# A nanobody against a DUF2249 domain

An aspartate stands out on one helix of the target, a DUF2249 domain-containing protein from Chromatiales, placing a negative charge beside a largely nonpolar patch of leucine, methionine and proline. All structures and outcomes described here are computed predictions, not measurements.

Target sequence: MEIRLDVRDLPPPEPMQQVLDRLPELAPGDLLRMLHRRDPYPLYPILKDMGFAHTVRHRLEVPFEILIWRADGPVPDAVRNEQPGAGS

Starting nanobody: QLQLVESGGGLVQPGGSLRLSCEASGFTFSTNYGGWYRQAPGKQRELVAYITRRDRTFYADSVKGRFTISRDNAKNTVYLQMNSLRPEDTAIYYCAKLQFEYNDNLTRYWGKGTPVTVSS

The two are predicted to dock like this:
């Protein structure tokens, strides 16, 4: 299952708060797809500590797409089947 | 200035219970996300439990079903109820608060820690 979280129009600190509010709902094998105007790099150590993996993709108008999933579960198809990082 | 004061640690026998408290004071931050971490001798600090501003909770698998995190916003306090304690729960327990900045920065504040020893 994929959860889409578009925070591009939200003022700080709402983007970070909404991601953290949704993480407890993420089951193994599920994907959280976050769309953000900026790279939320301060989030990444927190994700690791909580047992989540992530990857960041650059898309032309997004511009940041962050994929988040449980590290103790299977890697979601979108993470494995989409092209590695660049150009997507 | 934000200060975090932990209490409730101590020595307890296996199977016992402890309740940890973490009170924040000097408080001016815009969010009240709280968590408990622990560090056993020779190991890295690990997340134990986390509570969101909407009272959703997350637990490490090793404590799930035995520990309960809760919050009293009126007292600006986060609690960790630890039941069915095991020797492997022995660690220094740290309270952490997350401060979300208006520029999407994220600052993590730590308490001094409260030691918990589970031993017969």
């Amino acid at each position: 299952m994929e959860i889409r979280l578009d925070v591009r129009d939200l003022p700080p600190p709402e983007p970070m708060q909404q991601v953290l509010d949704r993480l407890p709902e993420l089951a193994p094998g599920d994907l959280l797809r976050m769309l953000h105007r900026r790279d939320p790099y301060p989030l990444y150590p927190i994700l690791k500590d909580m047992g989540f993996a992530h990857t960041v993709r650059h898309r032309l108008e997004v511009p940041f797409e962050i994929l988040i999933w449980r590290a103790d579960g299977p890697v979601p198809d979108a993470v494995r089947n989409e092209q590695p990082g660049a150009g997507s | 200035q934000l200060q975090l004061v932990e209490s409730g640690g101590g020595l307890v026998q296996p199977g016992g219970s402890l309740r940890l408290s973490c009170e924040a004071s000097g408080f001016t931050f815009s969010t009240n996300y709280g968590g408990w971490y622990r560090q056993a001798p020779g190991k890295q600090r690990e997340l134990v439990a986390y509570i969101t501003r909407r009272d959703r909770t997350f637990y490490a698998d090793s404590v799930k079903g035995r520990f309960t995190i809760s919050r009293d916003n009126a007292k600006n306090t986060v609690y960790l109820q630890m039941n069915s304690l095991r020797p492997e729960d022995t660690a220094i327990y740290y309270c952490a608060k997350l401060q979300f900045e208006y520029n999407d920065n994220l600052t993590r504040y730590w308490g001094k820690g409260t030691p918990v020893t589970v031993s017969s």

Numbering runs sequentially along each chain and follows no antibody scheme. The aspartate is target Asp21. The binder's first recognition loop, CDR1, meets it together with target Gln17 and Leu20. CDR2 extends toward target Pro24, Met50 and Phe52, while CDR3 reaches from target Pro12 and Pro13 across to Ile46 and Asp49. Each mutant is compared with the parent sequence, meaning the best design so far.

Mutant 1. When it comes to Arg56Phe/Asn105Asp, predicted binding stays about where it was. In CDR2, Phe56 keeps the arginine's contact with target Pro24 but gives up its salt bridge to Glu25, which suggests that this bridge is dispensable. CDR3 position 105 only grazes target Pro42 in either form. Neither mutation is kept.

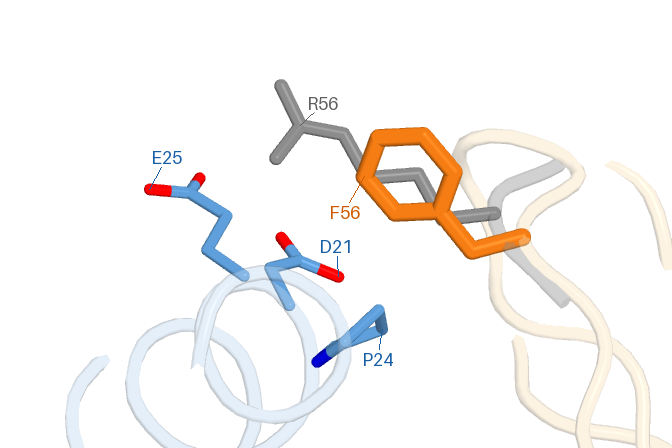
Arg56Phe near target Asp21, Pro24 and Glu25, with the old side chain gray, the new one orange and target residues blue. Only one of the repeated predictions is pictured each time, with dashes for its possible hydrogen bonds; the text goes by what most predictions agree on, which may be fewer bonds.

Mutant 2. Introducing Phe100Leu/Leu106Ile into CDR3 raises the predicted affinity. Leu100 retains the ring's contacts with target Met16, Gln17 and Leu20 but loses Pro13. Position 106 stays against target Ile46 while trading Pro42 for Met16 and Leu43, and binder Leu98 now reaches target Leu20. The aliphatic side chains may fit this nonpolar patch better, though neither mutation can be credited alone. Both enter the parent sequence.

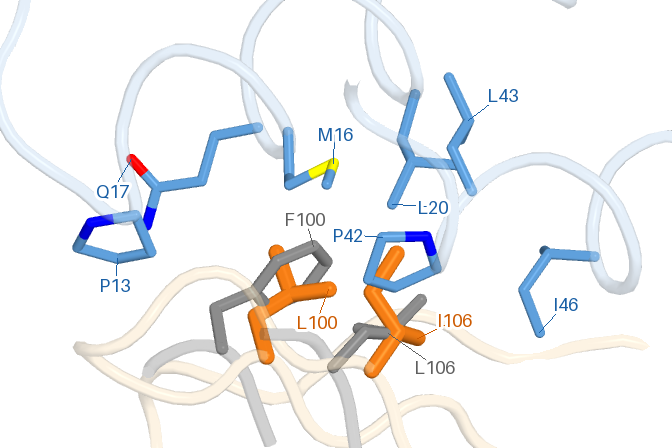
Phe100Leu/Leu106Ile among target Pro13, Met16, Leu20, Leu43 and Ile46.

Mutant 3. In the Thr52Ala/Asp104Gly variant, modelled binding is far stronger than in the parent sequence. CDR2 Thr52 rests against target Asp21 and Pro24, and CDR3 Asp104 touches target Pro12 and pairs with Arg38, whereas their replacements only skim the surface. Meanwhile, binder Arg53 gains a backbone hydrogen bond to target Asp21, and binder Tyr33 and Leu100 gain contact with target Gln17 and Pro13, respectively. Smaller residues may let their neighbors settle closer. Both are carried forward.

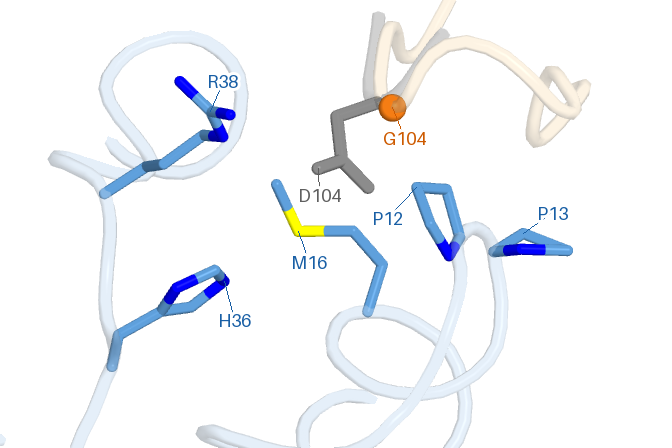
Asp104Gly near target Pro12, Met16 and Arg38.

Mutant 4. After Leu98Phe, the binder is predicted to hold the target more loosely. This CDR3 leucine spans target Leu20 and Ile46, but the ring touches only Ile46, and binder Leu100 loses target Pro13. The extra bulk probably displaces the loop, and Leu98 stays.

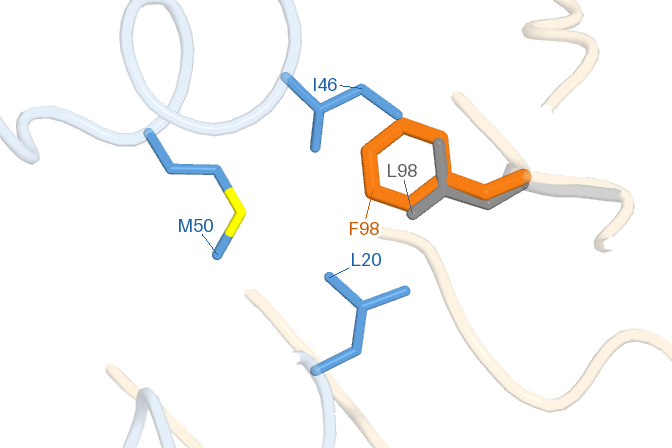
Leu98Phe beside target Leu20, Ile46 and Met50.

Mutant 5. Once Phe58Leu is introduced, the computed interaction strengthens. This CDR2 position keeps target Pro24 and exchanges Arg70 for Phe52, while binder Arg56 gains contact with target Pro24. Leucine seems to nestle more easily between the target's proline and aromatic ring. It joins the parent sequence.

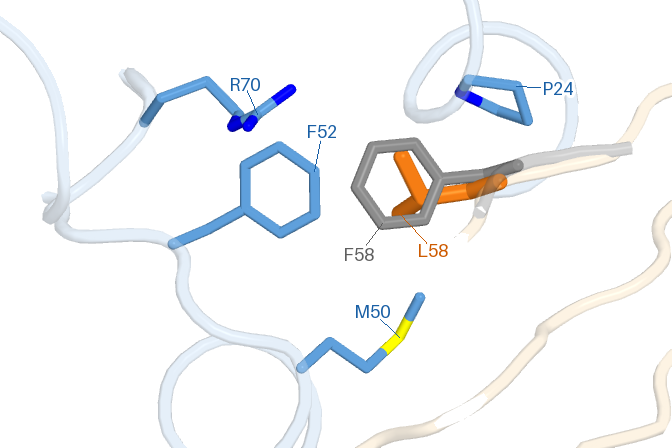
Phe58Leu beside target Pro24, Phe52 and Arg70.

Mutant 6. With Leu100Asn/Arg108Val included, the binder is expected to fall far short of the parent sequence. In CDR3, Asn100 loses target Pro13 and Leu20, and Val108 keeps target Ile46 but cannot form the salt bridge to Asp49. A polar amide on a nonpolar patch is a plausible cost, although this pair does not separate the two effects. Both are discarded.

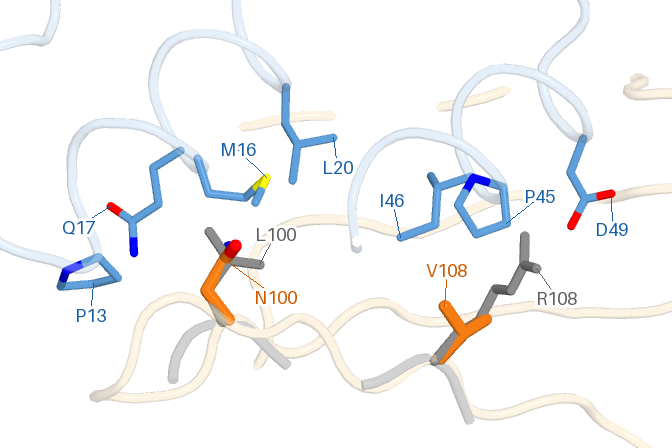
Leu100Asn/Arg108Val with target Pro13, Leu20, Ile46 and Asp49.

Mutant 7. As for Arg56Tyr/Leu58Val, predicted binding gets much worse. Both CDR2 positions still touch target Pro24, but Tyr56 loses target Asp21 and Val58 loses target Phe52. Valine may be too short, and tyrosine removes a positive charge near an acid. The parent sequence stands.

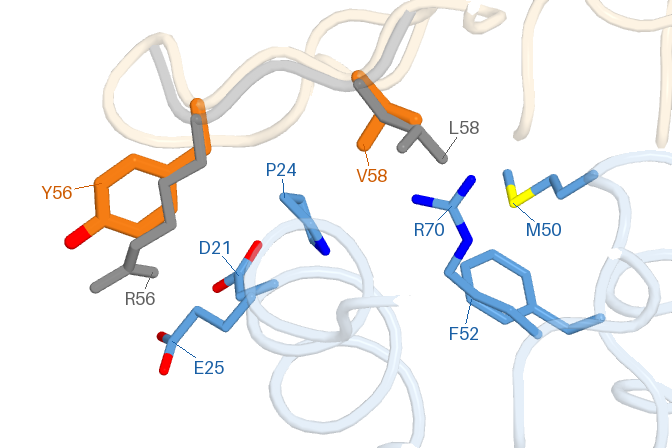
Arg56Tyr/Leu58Val near target Asp21, Pro24 and Phe52.

Mutant 8. Introducing Tyr33His/Arg53Asn sharply lowers the predicted affinity. Both new residues hydrogen-bond to target Asp21. However, CDR1 position 33 loses its bond to the backbone of target Gln17, and CDR2 position 53 loses its Gln17 contact and its Asp21 salt bridge. Hydrogen bonding to the aspartate is apparently not enough, and neither mutation is kept.

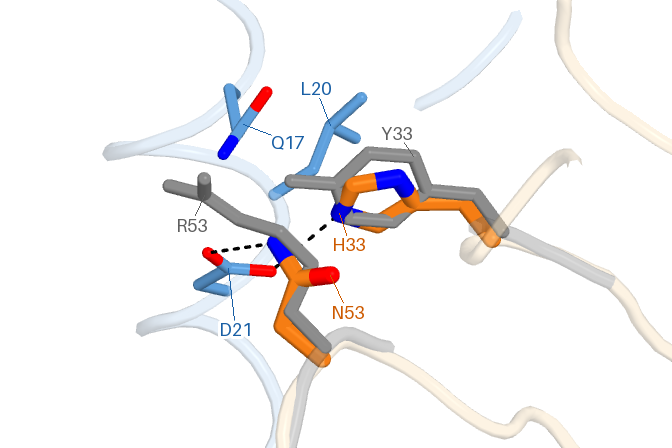
Tyr33His/Arg53Asn facing target Gln17, Leu20 and Asp21.

Mutant 9. In the Tyr33Trp/Arg53Leu variant, modelled binding is far weaker. Trp33 covers the same target residues as tyrosine and still hydrogen-bonds to Asp21, but misses the Gln17 backbone. Leu53 keeps the backbone bond to target Asp21 while forfeiting the salt bridge. Nonpolar bulk seems a poor substitute for these polar links, and the pair is dropped.

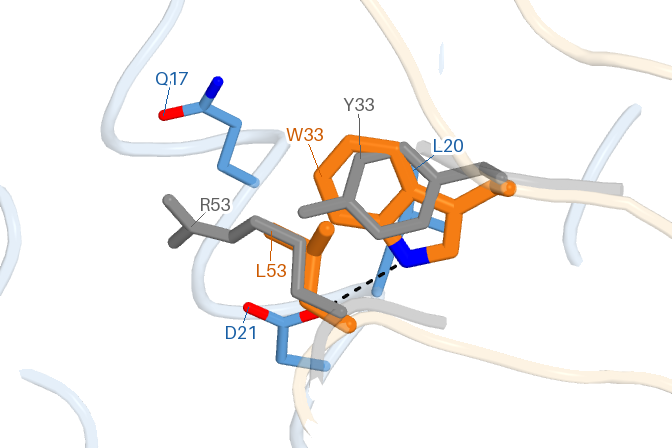
Tyr33Trp/Arg53Leu facing target Gln17, Leu20 and Asp21.

Mutant 10. After Tyr33Asn, the binder's predicted hold is looser. Asparagine, probably too short to reach, makes no lasting contact with the target, and binder Tyr50 loses its hydrogen bond to the backbone of target Leu20. This single mutation indicates that Tyr33 matters in its own right, and the tyrosine stays.

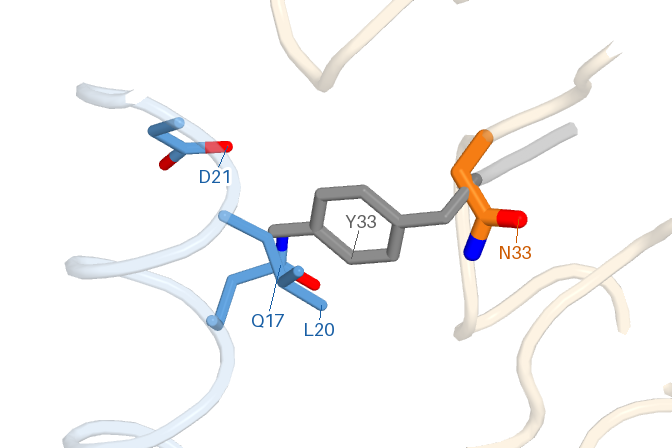
Tyr33Asn with target Gln17, Leu20 and Asp21.

Mutant 11. Once Ala52His/Arg56His enters CDR2, the computed interaction weakens greatly. His52 reaches target Pro24 and bonds to the Leu20 backbone, but binder Tyr50 loses its own bond there. His56 lets go of target Asp21, and binder Tyr33 sits less snugly against target Gln17 and Asp21. A large residue at 52 may win contacts at its neighbors' expense. Neither mutation is retained.

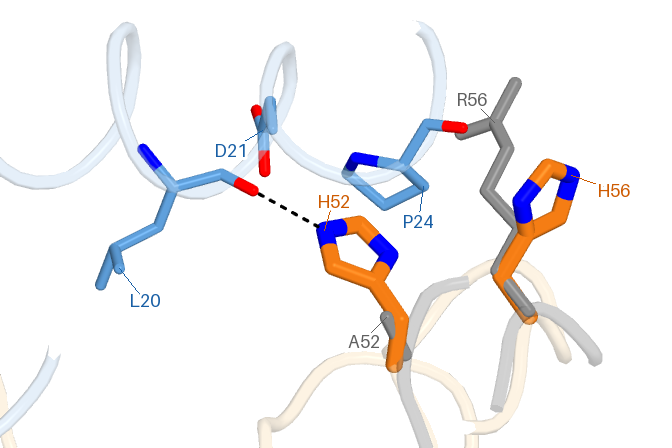
Ala52His/Arg56His near target Leu20, Asp21 and Pro24, with the old binder laid onto the new pose.

Mutant 12. With Phe29Ser/Arg108Ala included, the binder is expected to track the parent sequence closely. CDR1 position 29 has no stable target contact either way. Ala108 loses the salt bridge to target Asp49 and only brushes Ile46, while framework Tyr37 of the binder gains target Met50. That bridge therefore looks optional. The parent sequence is unchanged.

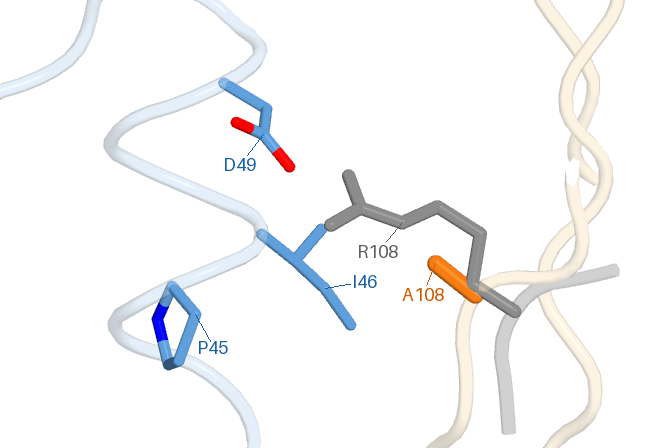
Arg108Ala near target Pro45, Ile46 and Asp49.

Mutant 13. When it comes to Tyr50Arg/Leu58Met, predicted binding gets much worse. In CDR2, Met58 keeps leucine's partners, and Arg50 preserves the bond to the target Leu20 backbone but loses Pro24. Binder Arg53 also loses its backbone bond to target Asp21. Replacing a ring with a charge in nonpolar surroundings may be responsible, but neither mutation is tested alone. Both are dropped.

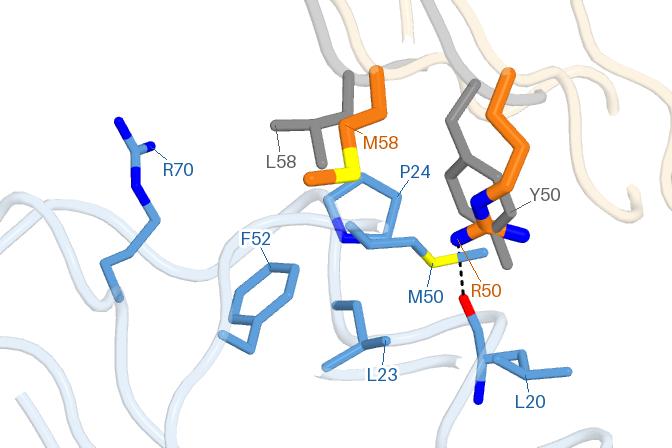
Tyr50Arg/Leu58Met among target Leu20, Pro24, Met50 and Phe52.

Mutant 14. Introducing Leu100Gln greatly lowers the predicted affinity. Glutamine gains target Pro12 and a hydrogen bond to the Met16 backbone, but abandons Gln17 and Leu20. As with Asn100, a polar side chain loses target Leu20, suggesting that nonpolar contact is worth more here than an added hydrogen bond. Leu100 stays.

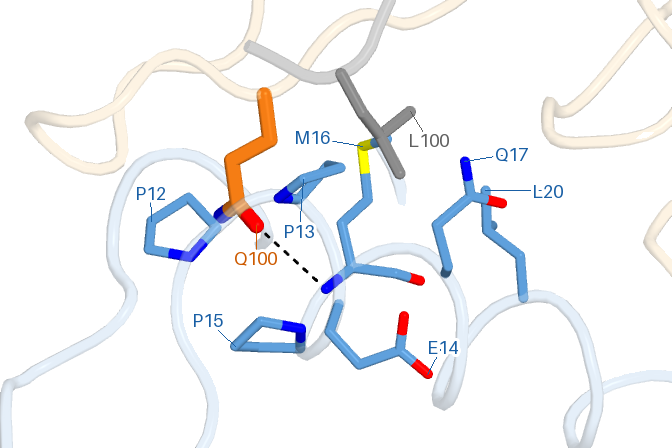
Leu100Gln among target Pro12, Pro13, Met16, Gln17 and Leu20.

Mutant 15. In the Tyr33Phe/Tyr102Trp variant, modelled binding is weaker. Phe33 still lies against target Gln17, Leu20 and Asp21, but without the hydroxyl it loses tyrosine's hydrogen bonds. In CDR3, Trp102 leaves target Pro13 and only grazes Pro12. Either loss could contribute, and neither mutation is kept.

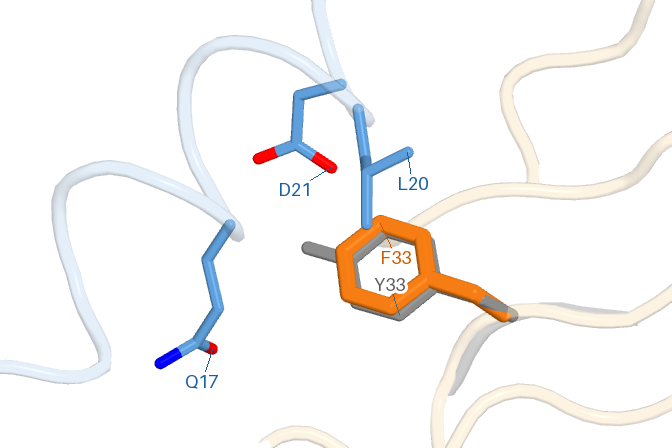
Tyr33Phe beside target Gln17, Leu20 and Asp21.

Mutant 16. After Tyr33Phe/Tyr102Gly, the binder is predicted to hold on more loosely. The same hydrogen bonds disappear, and Gly102 scarcely reaches target Pro12 and Pro13. Similar outcomes with a large and a tiny residue at 102 point toward the missing hydroxyl at 33, although both mutants also give up Tyr102. The parent sequence stands.

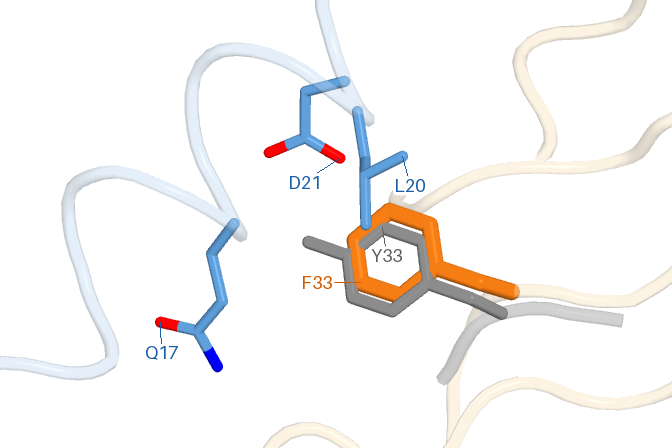
Tyr33Phe with target Gln17, Leu20 and Asp21.

Mutant 17. Once Tyr33Gln/Arg108Phe is introduced, the computed interaction weakens sharply. Gln33 bonds to target Gln17 and touches Leu20 but loses Asp21, as does the backbone bond from binder Arg53. Phe108 keeps target Ile46 and loses Asp49. Since alanine is tolerated at 108, position 33 is the likelier cause, though a ring at 108 could carry its own cost. Both are discarded.

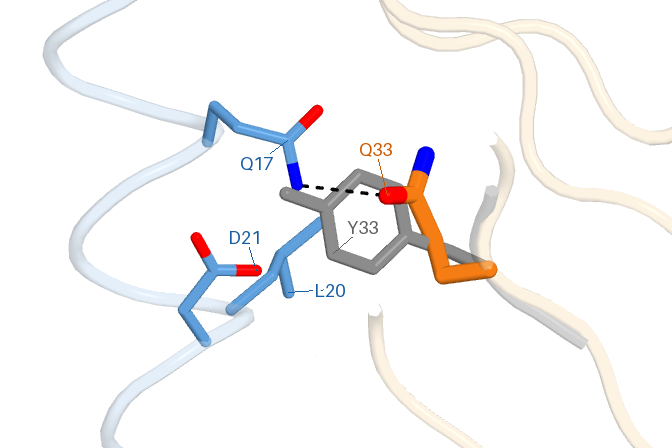
Tyr33Gln facing target Gln17, Leu20 and Asp21.

Mutant 18. As long as Tyr33Leu is included, the binder is expected to underperform the parent sequence by a wide margin. Leucine touches only target Leu20 and cannot supply tyrosine's hydrogen bonds. The contacts do not explain why the loss is larger than with asparagine, which keeps even less. Tyr33 stays.

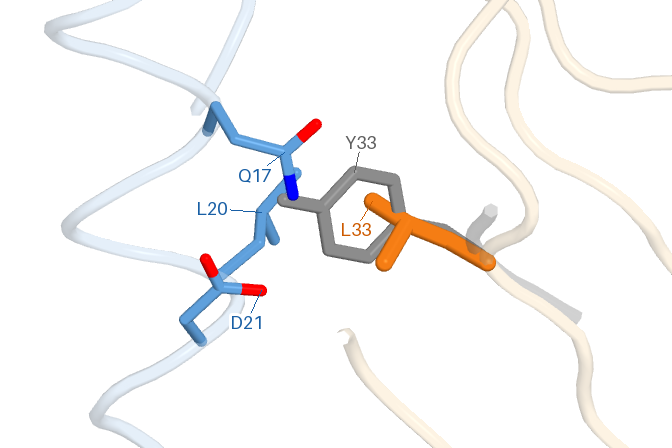
Tyr33Leu beside target Gln17, Leu20 and Asp21.

The best design overall is mutant 5, which carries Thr52Ala/Phe58Leu/Phe100Leu/Asp104Gly/Leu106Ile. It is predicted to bind far better than the starting nanobody, and its interface is modelled with confidence.

Final sequence: QLQLVESGGGLVQPGGSLRLSCEASGFTFSTNYGGWYRQAPGKQRELVAYIARRDRTLYADSVKGRFTISRDNAKNTVYLQMNSLRPEDTAIYYCAKLQLEYNGNITRYWGKGTPVTVSS

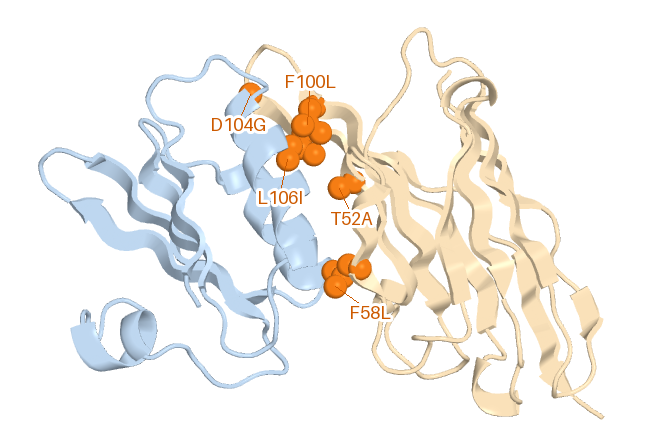
The final complex, with the target pale blue, the binder pale orange and side chains that differ from the start as orange spheres.

The predictions favor a binder that combines precise polar links at target Gln17 and Asp21 with close nonpolar contact around them. Binder position 33 prefers tyrosine, whose ring covers the helix while its hydroxyl forms hydrogen bonds. Binder Arg53, paired with target Asp21, and binder Tyr50, bonded to the target Leu20 backbone, also appear worth keeping, although that evidence comes from double mutants.

On either side, the predictions favor medium-sized aliphatic residues: binder Leu58 against target Pro24 and Phe52, and binder Leu98, Leu100 and Ile106 over target Met16, Leu20 and Ile46. Small residues at binder positions 52 and 104 are favored as a pair, while salt bridges to target Glu25 and Asp49 seem expendable. The changes to avoid in the binder are replacing Tyr33, putting a polar residue at 100 or a phenyl ring at 58 or 98, and, less certainly, adding bulk at 52 or charge at 50.